Interviewer: The target is a DUF309 domain-containing protein from Pirellulales.

Target sequence: MERPRYTDRPLPPYSYVPRHTPHPVSNPLGHMFGQHTARPAPLIPERWADSDEFRYGVDLFNHGFYWEAHEAWESLWLAAGRQGPTAIWLKALIKLAAALVKLREGSSIGALRHALRVQQLIVELRTSIPAESNRYCGLEIAAVAELTRQVIVVAERGPLPEHPLATLRQCLELN

Starting binder: QFFSFFSKKSTIKRLFARLMQKYDDDSDDDASDIDESDEIDEIIEELKELIGPEEIIKLLKLYSARQ

Structure prediction before any mutation:
Amino acid sequence: MERPRYTDRPLPPYSYVPRHTPHPVSNPLGHMFGQHTARPAPLIPERWADSDEFRYGVDLFNHGFYWEAHEAWESLWLAAGRQGPTAIWLKALIKLAAALVKLREGSSIGALRHALRVQQLIVELRTSIPAESNRYCGLEIAAVAELTRQVIVVAERGPLPEHPLATLRQCLELN
Amino acid sequence: QFFSFFSKKSTIKRLFARLMQKYDDDSDDDASDIDESDEIDEIIEELKELIGPEEIIKLLKLYSARQ
């Protein structure tokens, strides 16, 4: 299954899974150890294509690097000043990535808690933007909501299967 | 066991109080941290063992709707 790339930046050598891989930043063997990253420019919704960090976060998410996508979008969330619809949207994406980290590590409760928060943030976003808006920052709002609903379904069904992500369509499309 | 029932109820109250404090400390003003969510998730898992999976899901949905 070929997934789109929106940047030329290399993907990390592994995705962080707590207790199973080195922590990317704090462990000397981590893939971000000793790296300094400049604060990204704020994400502008109508000019999302100008944000390399936003597009890289989508690349990371689409290739299974959920912790790293969460980090990329968190840096943009901080740059947005934590307020307004762009901050709300970034927080929803951050929580969705966190839910997928939790599913991967086998935590149905963690996945459910984060995915429920995504649903609230999408409701909040819709009250903060024109009612007819289908996209925000280049992503279909309904597609993010549907993936979130599917995470909730998987997380609610009791013990997680061996491969809890196998039935999900976790591919975000920028347009 | 009758004695186990009383101990279980007291434990549920303490865990619920700890959970509500942790939820309040994890406000939306702070950036989300997956490591900090592990502590909340551990408390919820312990509660789930005491009250059952259906009840914990109901609690999470009710609390989520309140936020």
């Amino acid at each position: 299954m070929e997934r789109p790339r929106y940047t030329d930046r290399p993907l990390p050598p592994y995705s962080y899974v707590p207790r199973h891989t080195p922590h990317p930043v704090s462990n000397p063997l981590g893939h971000m150890f000793g790296q300094h990253t400049a604060r990204p420019a704020p994400l502008i919704p109508e000019r999302w294509a100008d944000s390399d960090e936003f597009r890289y976060g989508v690349d990371l998410f689409n290739h299974g690097f959920y912790w790293e996508a969460h980090e990329a979008w968190e840096s943009l969330w901080l740059a947005a000043g934590r307020q307004g619809p762009t901050a709300i949207w970034l927080k929803a994406l951050i929580k969705l990535a966190a839910a997928l980290v939790k599913l991967r590590e086998g935590s149905s409760i963690g996945a459910l808690r984060h995915a429920l928060r995504v649903q609230q943030l999408i409701v909040e976003l819709r009250t903060s933007i024109p009612a007819e808006s289908n996209r925000y920052c280049g992503l279909e709002i309904a597609a993010v909501a549907e993936l979130t609903r599917q995470v909730i379904v998987v997380a609610e069904r009791g013990p997680l299967p061996e491969h809890p992500l196998a039935t999900l369509r976790q591919c975000l499309e920028l347009n | 066991q009758f004695f186990s029932f009383f101990s279980k109820k007291s434990t549920i109250k303490r865990l619920f109080a700890r959970l509500m404090q942790k939820y309040d400390d994890d406000s939306d003003d702070d950036a989300s941290d997956i490591d900090e969510s592990d502590e909340i998730d551990e408390i919820i898992e312990e509660l789930k063992e005491l009250i059952g999976p259906e009840e914990i899901i109901k609690l999470l949905k009710l609390y989520s709707a309140r936020q």

Designer: All structures and changes in binding here are computed, not measured.

Interviewer: The first mutant combines E45Y, I57W and R66Y. What do the old residues touch?

Designer: Glu45 rests on target Ile109, Ile57 on target Leu112 and Glu156, and Arg66 has no stable partner. Predicted affinity falls, and no reliable binding position emerges. Tryptophan may be too bulky at 57, but the three mutations can't be separated.

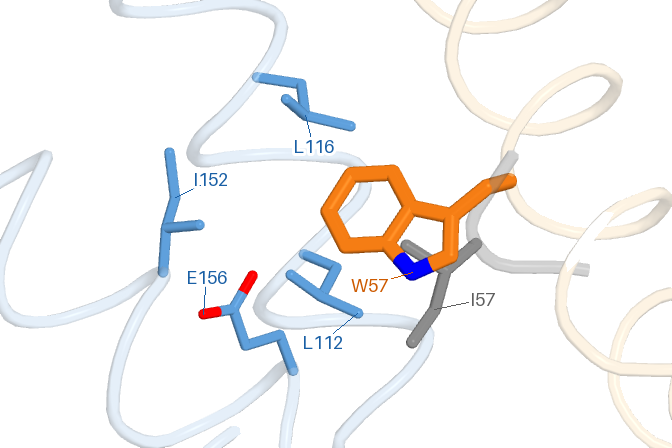
I57W near target Leu112, Leu116 and Glu156, with the old side chain gray, the new one orange and target residues blue. Each close-up shows one of several predicted models, with close polar atoms joined by dashes; only those that persist from model to model count as bonds in the text.

Interviewer: What about S64A, in helix 4?

Designer: Ser64 touches target Leu116 and hydrogen-bonds to Gln120. The predicted effect is positive, so this becomes the working design. Alanine keeps the Leu116 contact and a backbone bond to Gln120, while binder Tyr23 gains bonds to target Arg117. Alanine's preference for helices may outweigh the lost side-chain bond.

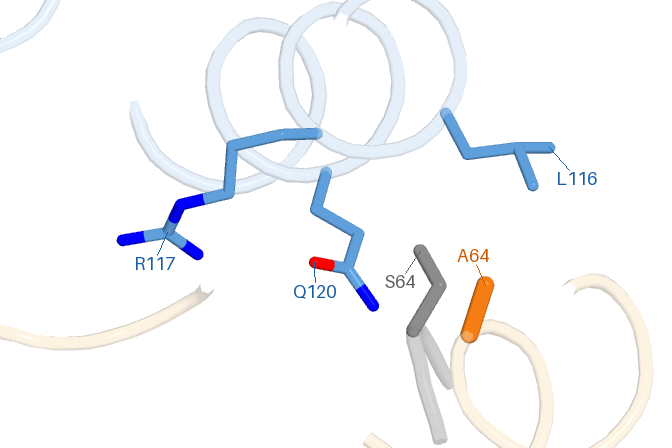
S64A beside target Leu116, Arg117 and Gln120.

Interviewer: And D26E, D30L and I57L together?

Designer: Asp26 grazes target Trp77, Asp30 forms a salt bridge with Lys95, and Ile57 meets Leu112 and Glu156. The mutant comes out far ahead in the prediction, and all three carry forward. Glu26 has no lasting contact, Leu30 lies against target Glu74, Trp77 and Ile94, and Leu57 adds Ser108 and Ile109. The binder shifts, losing Tyr23's bonds to target Arg117, while its Asp33 gains bonds to His70 and His114. Better hydrophobic packing plausibly helps, though no mutation is isolated.

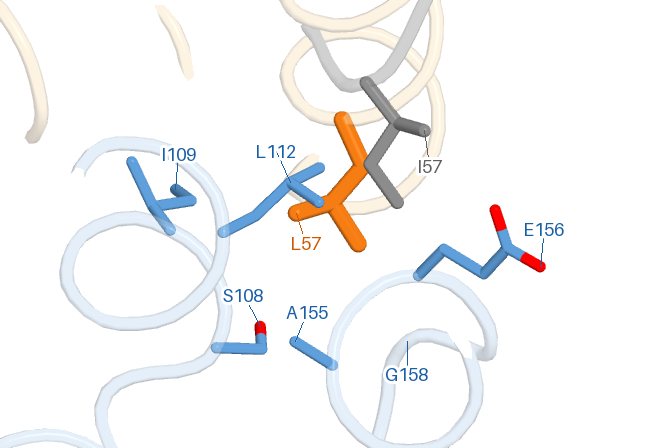
I57L among target Ser108, Ile109, Leu112 and Glu156.

Interviewer: What does D33G do?

Designer: Asp33, in helix 2, pairs with target Lys95, hydrogen-bonds to His70 and His114, and touches Ala98. Predicted affinity falls sharply. Glycine only brushes the site, so the likely cost is that polar network, perhaps along with helix stability.

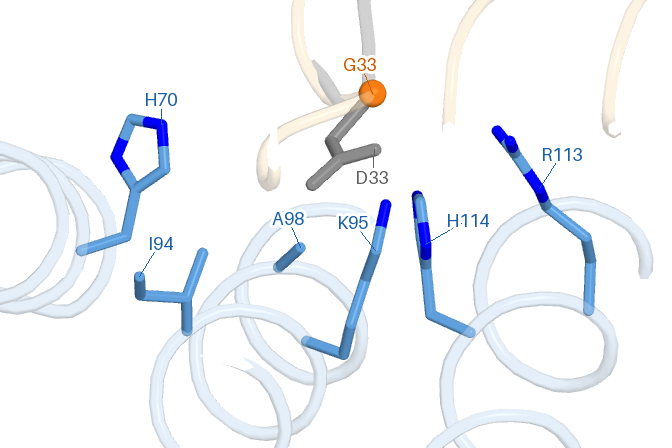
D33G near target His70, Lys95 and His114.

Interviewer: How does Y23Q fare?

Designer: Tyr23, in helix 1, leans on target Arg113. The predicted effect is strongly negative. Glutamine finds no regular partner, the binder moves, and its Leu30 loses target Ile94. Tyrosine's ring against the arginine may help position the binder.

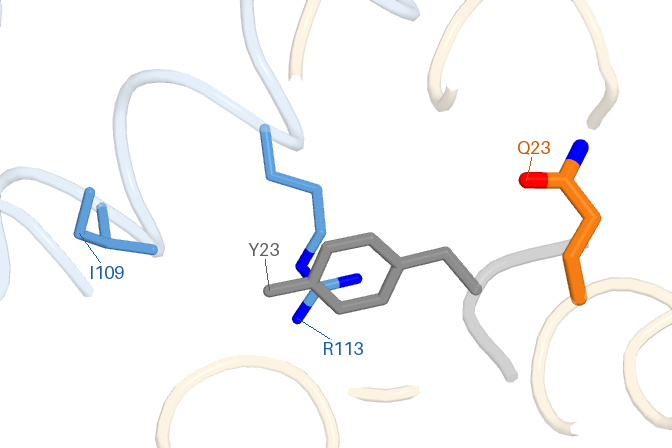
Y23Q near target Ile109 and Arg113.

Interviewer: And D33H?

Designer: This replaces the aspartate linking target His70, Lys95 and His114. It lands far behind in the prediction. Histidine holds no persistent contact, and the binder shifts. A ring without negative charge presumably can't reproduce those links.

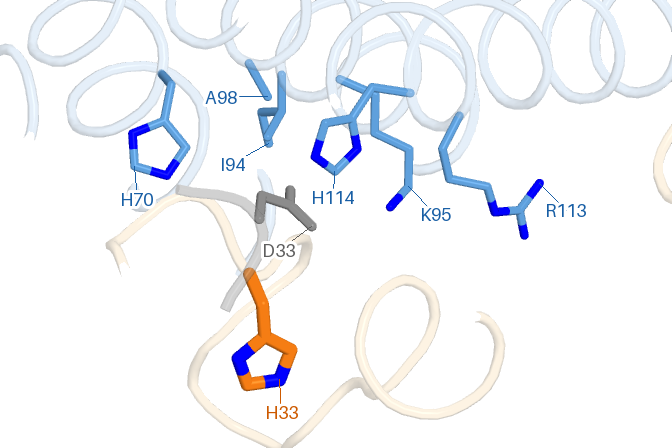
D33H near target His70, Lys95 and His114.

Interviewer: What happens with L30A, A31K and L60E?

Designer: Leu30 covers target Glu74, Trp77 and Ile94, Ala31 skims Glu74, and Leu60 sits on Leu112. Predicted affinity drops steeply, with no dependable placement of the binder. Removing both leucines probably weakens separate hydrophobic patches, though each mutation's share is unknown.

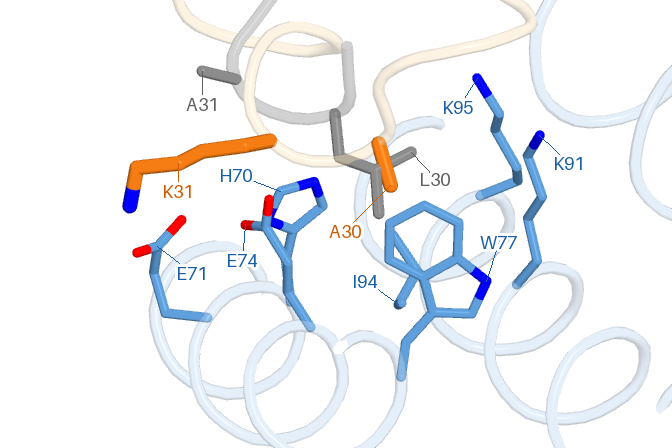
L30A and A31K near target Glu74, Trp77 and Ile94.

Interviewer: And L60S alone?

Designer: That changes just the helix 4 leucine on target Leu112. The prediction puts it far behind, again without a trustworthy binding position. Small, polar serine likely can't cover Leu112, and may also loosen the binder's own packing.

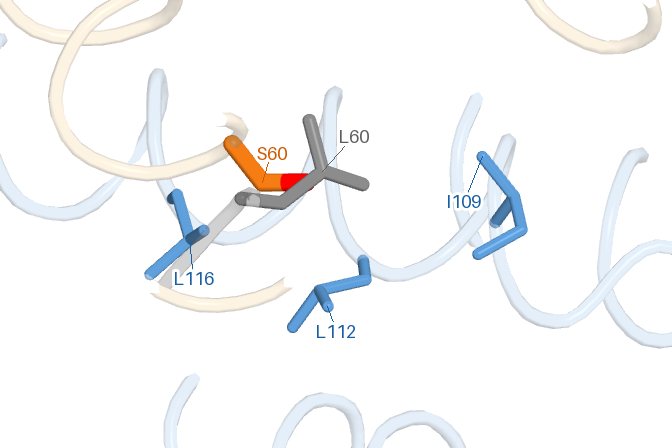
L60S near target Ile109, Leu112 and Leu116.

Interviewer: What of S27A, D33E and I34V?

Designer: Ser27's backbone bonds to target Lys95, and Asp33 joins His70, Lys95 and His114. Ile34 nestles among target Tyr16, Pro18, Trp67, His70, Ala98 and Val101. There is a large negative predicted effect. Ala27 loses the backbone bond, Glu33 keeps Lys95 and His114 but misses His70, and Val34 no longer reaches Tyr16. Side-chain length may matter here, but these small losses can't be weighed individually.

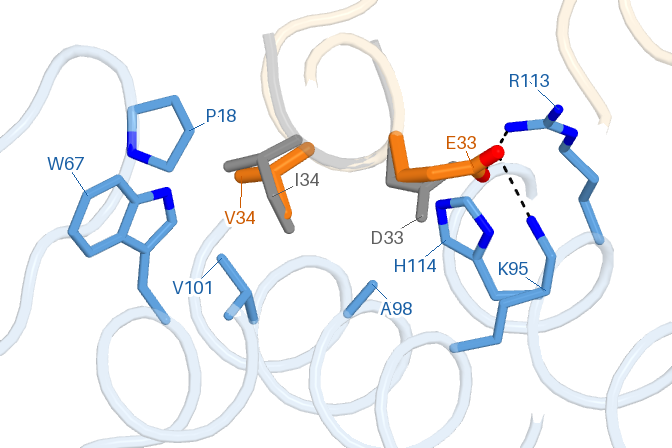
I34V and D33E near target Trp67, Lys95, Val101 and His114.

Interviewer: How about D33Q?

Designer: The starting point is again Asp33's salt bridge to target Lys95 and its histidine bonds. Predicted affinity falls a long way. Glutamine settles on nothing, and the binder shifts. Being polar seems insufficient, since glutamine is both longer and uncharged.

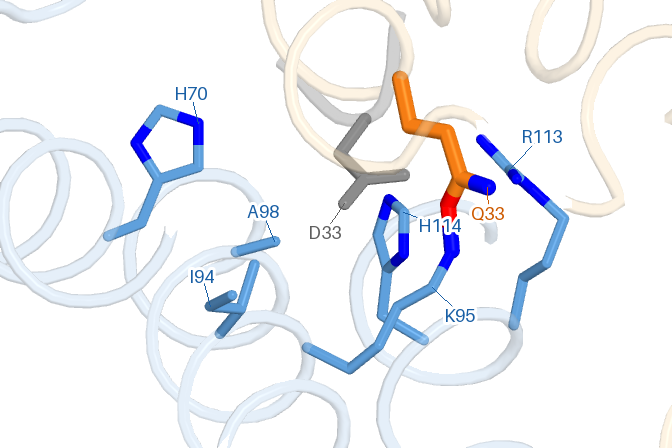
D33Q near target His70, Lys95 and His114.

Interviewer: What does S27D change?

Designer: Ser27, in a loop, contacts target Lys95 through its backbone. Predicted affinity rises, and Asp27 joins the working design. It keeps that bond and adds salt bridges to target Lys91, Lys95 and Arg117. The negative charge likely complements this positive cluster.

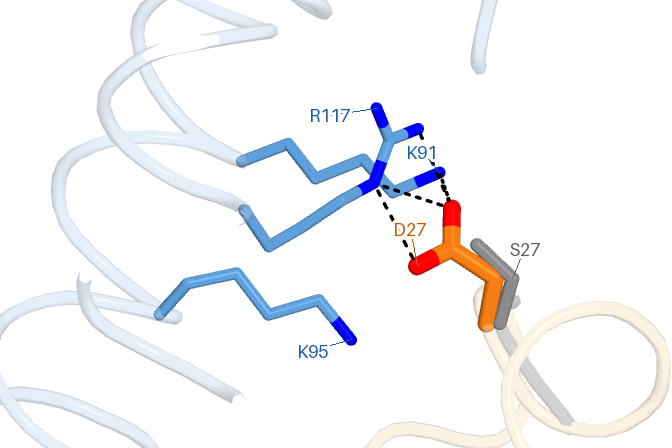
S27D among target Lys91, Lys95 and Arg117.

Interviewer: And D33W?

Designer: Asp33 still ties together target His70, Lys95 and His114. This mutant comes out behind in the prediction. Tryptophan lies against target Trp77, Lys91, Ile94 and Lys95, but the salt bridge and His70 bond go, and binder Leu30 loses Ile94. The new packing may partly compensate, which would fit a milder loss than the earlier replacements showed.

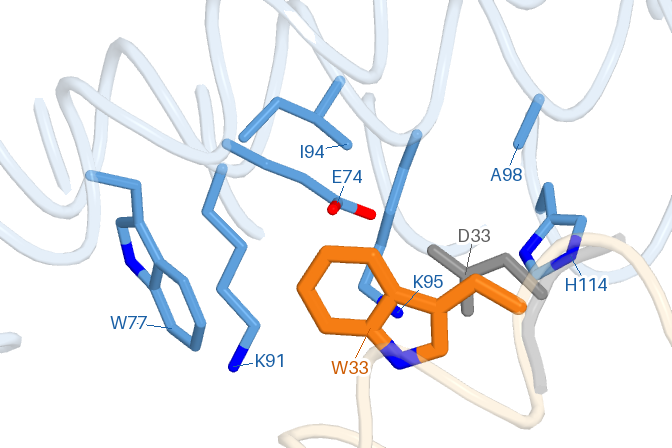
D33W near target Trp77, Lys91, Ile94 and Lys95.

Interviewer: What about Y23F, E36F and I56T?

Designer: Tyr23 rests on target Arg113, Glu36 pairs with Lys102, and Ile56 touches Ile109. The predicted effect is heavily negative. The binder sits differently, with Phe36 against target Trp67, His70, Ala98 and Val101, where binder Ile34 lies in the working design. Phe23 hardly reaches Arg113, and Thr56 makes no consistent contact. Competition for that pocket is one possible cause among the three changes.

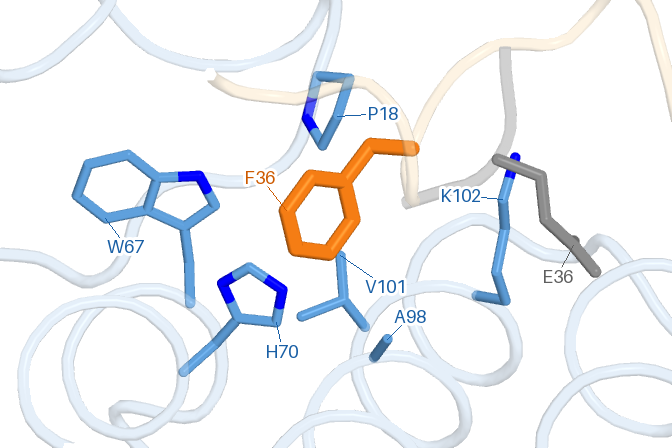
E36F near target Trp67, His70, Ala98 and Val101, with the old binder laid onto the new pose.

Interviewer: And Y23Q with Asp27 present?

Designer: Tyr23's partner remains target Arg113. Predicted affinity again falls sharply. Glutamine doesn't engage, and the shifted binder loses Asp27's salt bridge to target Lys91. Binder Glu26 and Ser37 pick up Arg113, apparently without replacing tyrosine's positioning role.

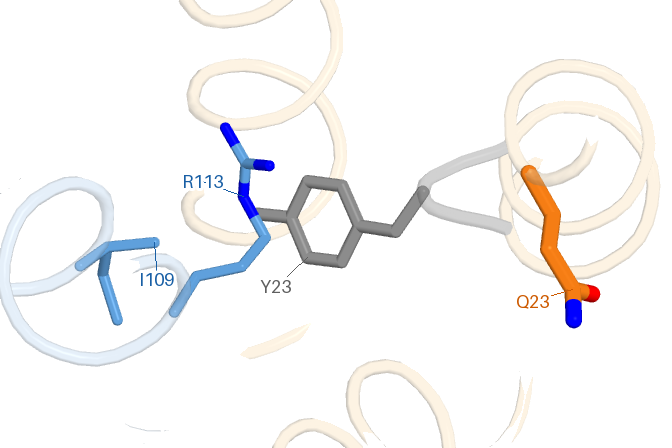
Y23Q beside target Ile109 and Arg113.

Interviewer: How do D28N, L30D and E54P fare?

Designer: Asp28 touches target Trp77 and pairs with Lys91, Leu30 contacts Glu74, Trp77 and Ile94, and Glu54 grazes Gly158 and Pro159. The mutant finishes far behind in the prediction. The binder shifts, leaving Asn28 just brushing target Arg82, Asp30 just brushing Glu74, and Pro54 without a partner. Lost charge pairing, lost packing and a proline in helix 4 could each contribute.

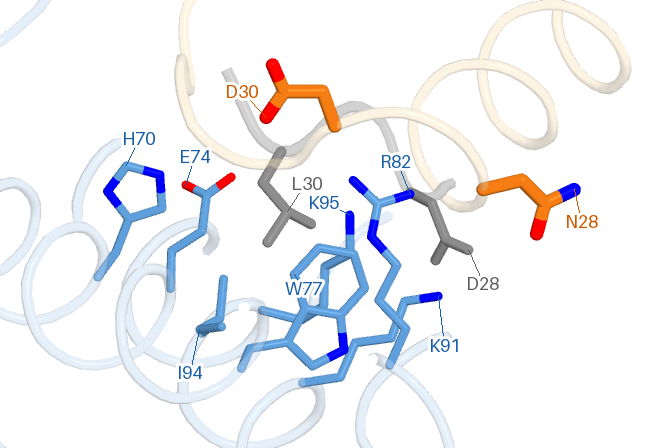
L30D and D28N near target Glu74, Trp77, Arg82 and Lys91.

Interviewer: Which design is best overall?

Designer: The one carrying D26E, S27D, D30L, I57L and S64A. It is far ahead of the start in the prediction, with a confidently modelled interface.

Final binder: QFFSFFSKKSTIKRLFARLMQKYDDEDDDLASDIDESDEIDEIIEELKELIGPEEILKLLKLYAARQ

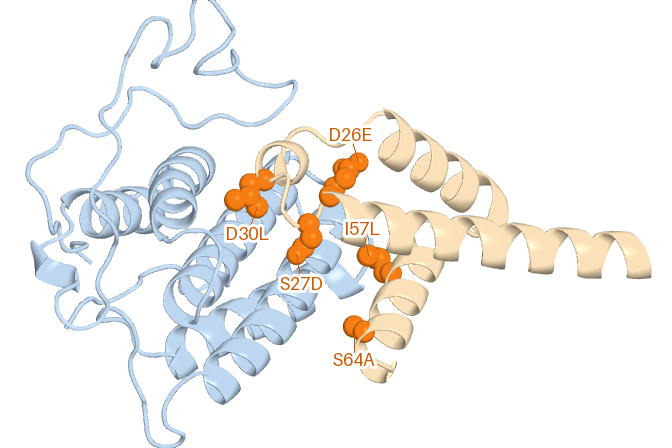
The whole final complex, with the target pale blue, the binder pale orange and side chains that differ from the start as orange spheres.

Interviewer: What does this target want from a binder?

Designer: The predictions favor acidic side chains facing its positive cluster: Asp27 for target Lys91, Lys95 and Arg117, and Asp33 for Lys95, His70 and His114. They also favor Tyr23 against target Arg113, Leu60 on Leu112 and a small alanine at 64 beside Leu116.

Evidence from combined mutations supports Asp28 near target Lys91, Leu30 on Trp77 and Ile94, Ile34 in the pocket around Trp67 and Val101, and Leu57 by Ile109 and Leu112.

The predictions argue against replacing Asp33, swapping Tyr23 for glutamine or making position 60 polar. Less certainly, they discourage shrinking Leu30 or placing bulky aromatics at 36 and 57.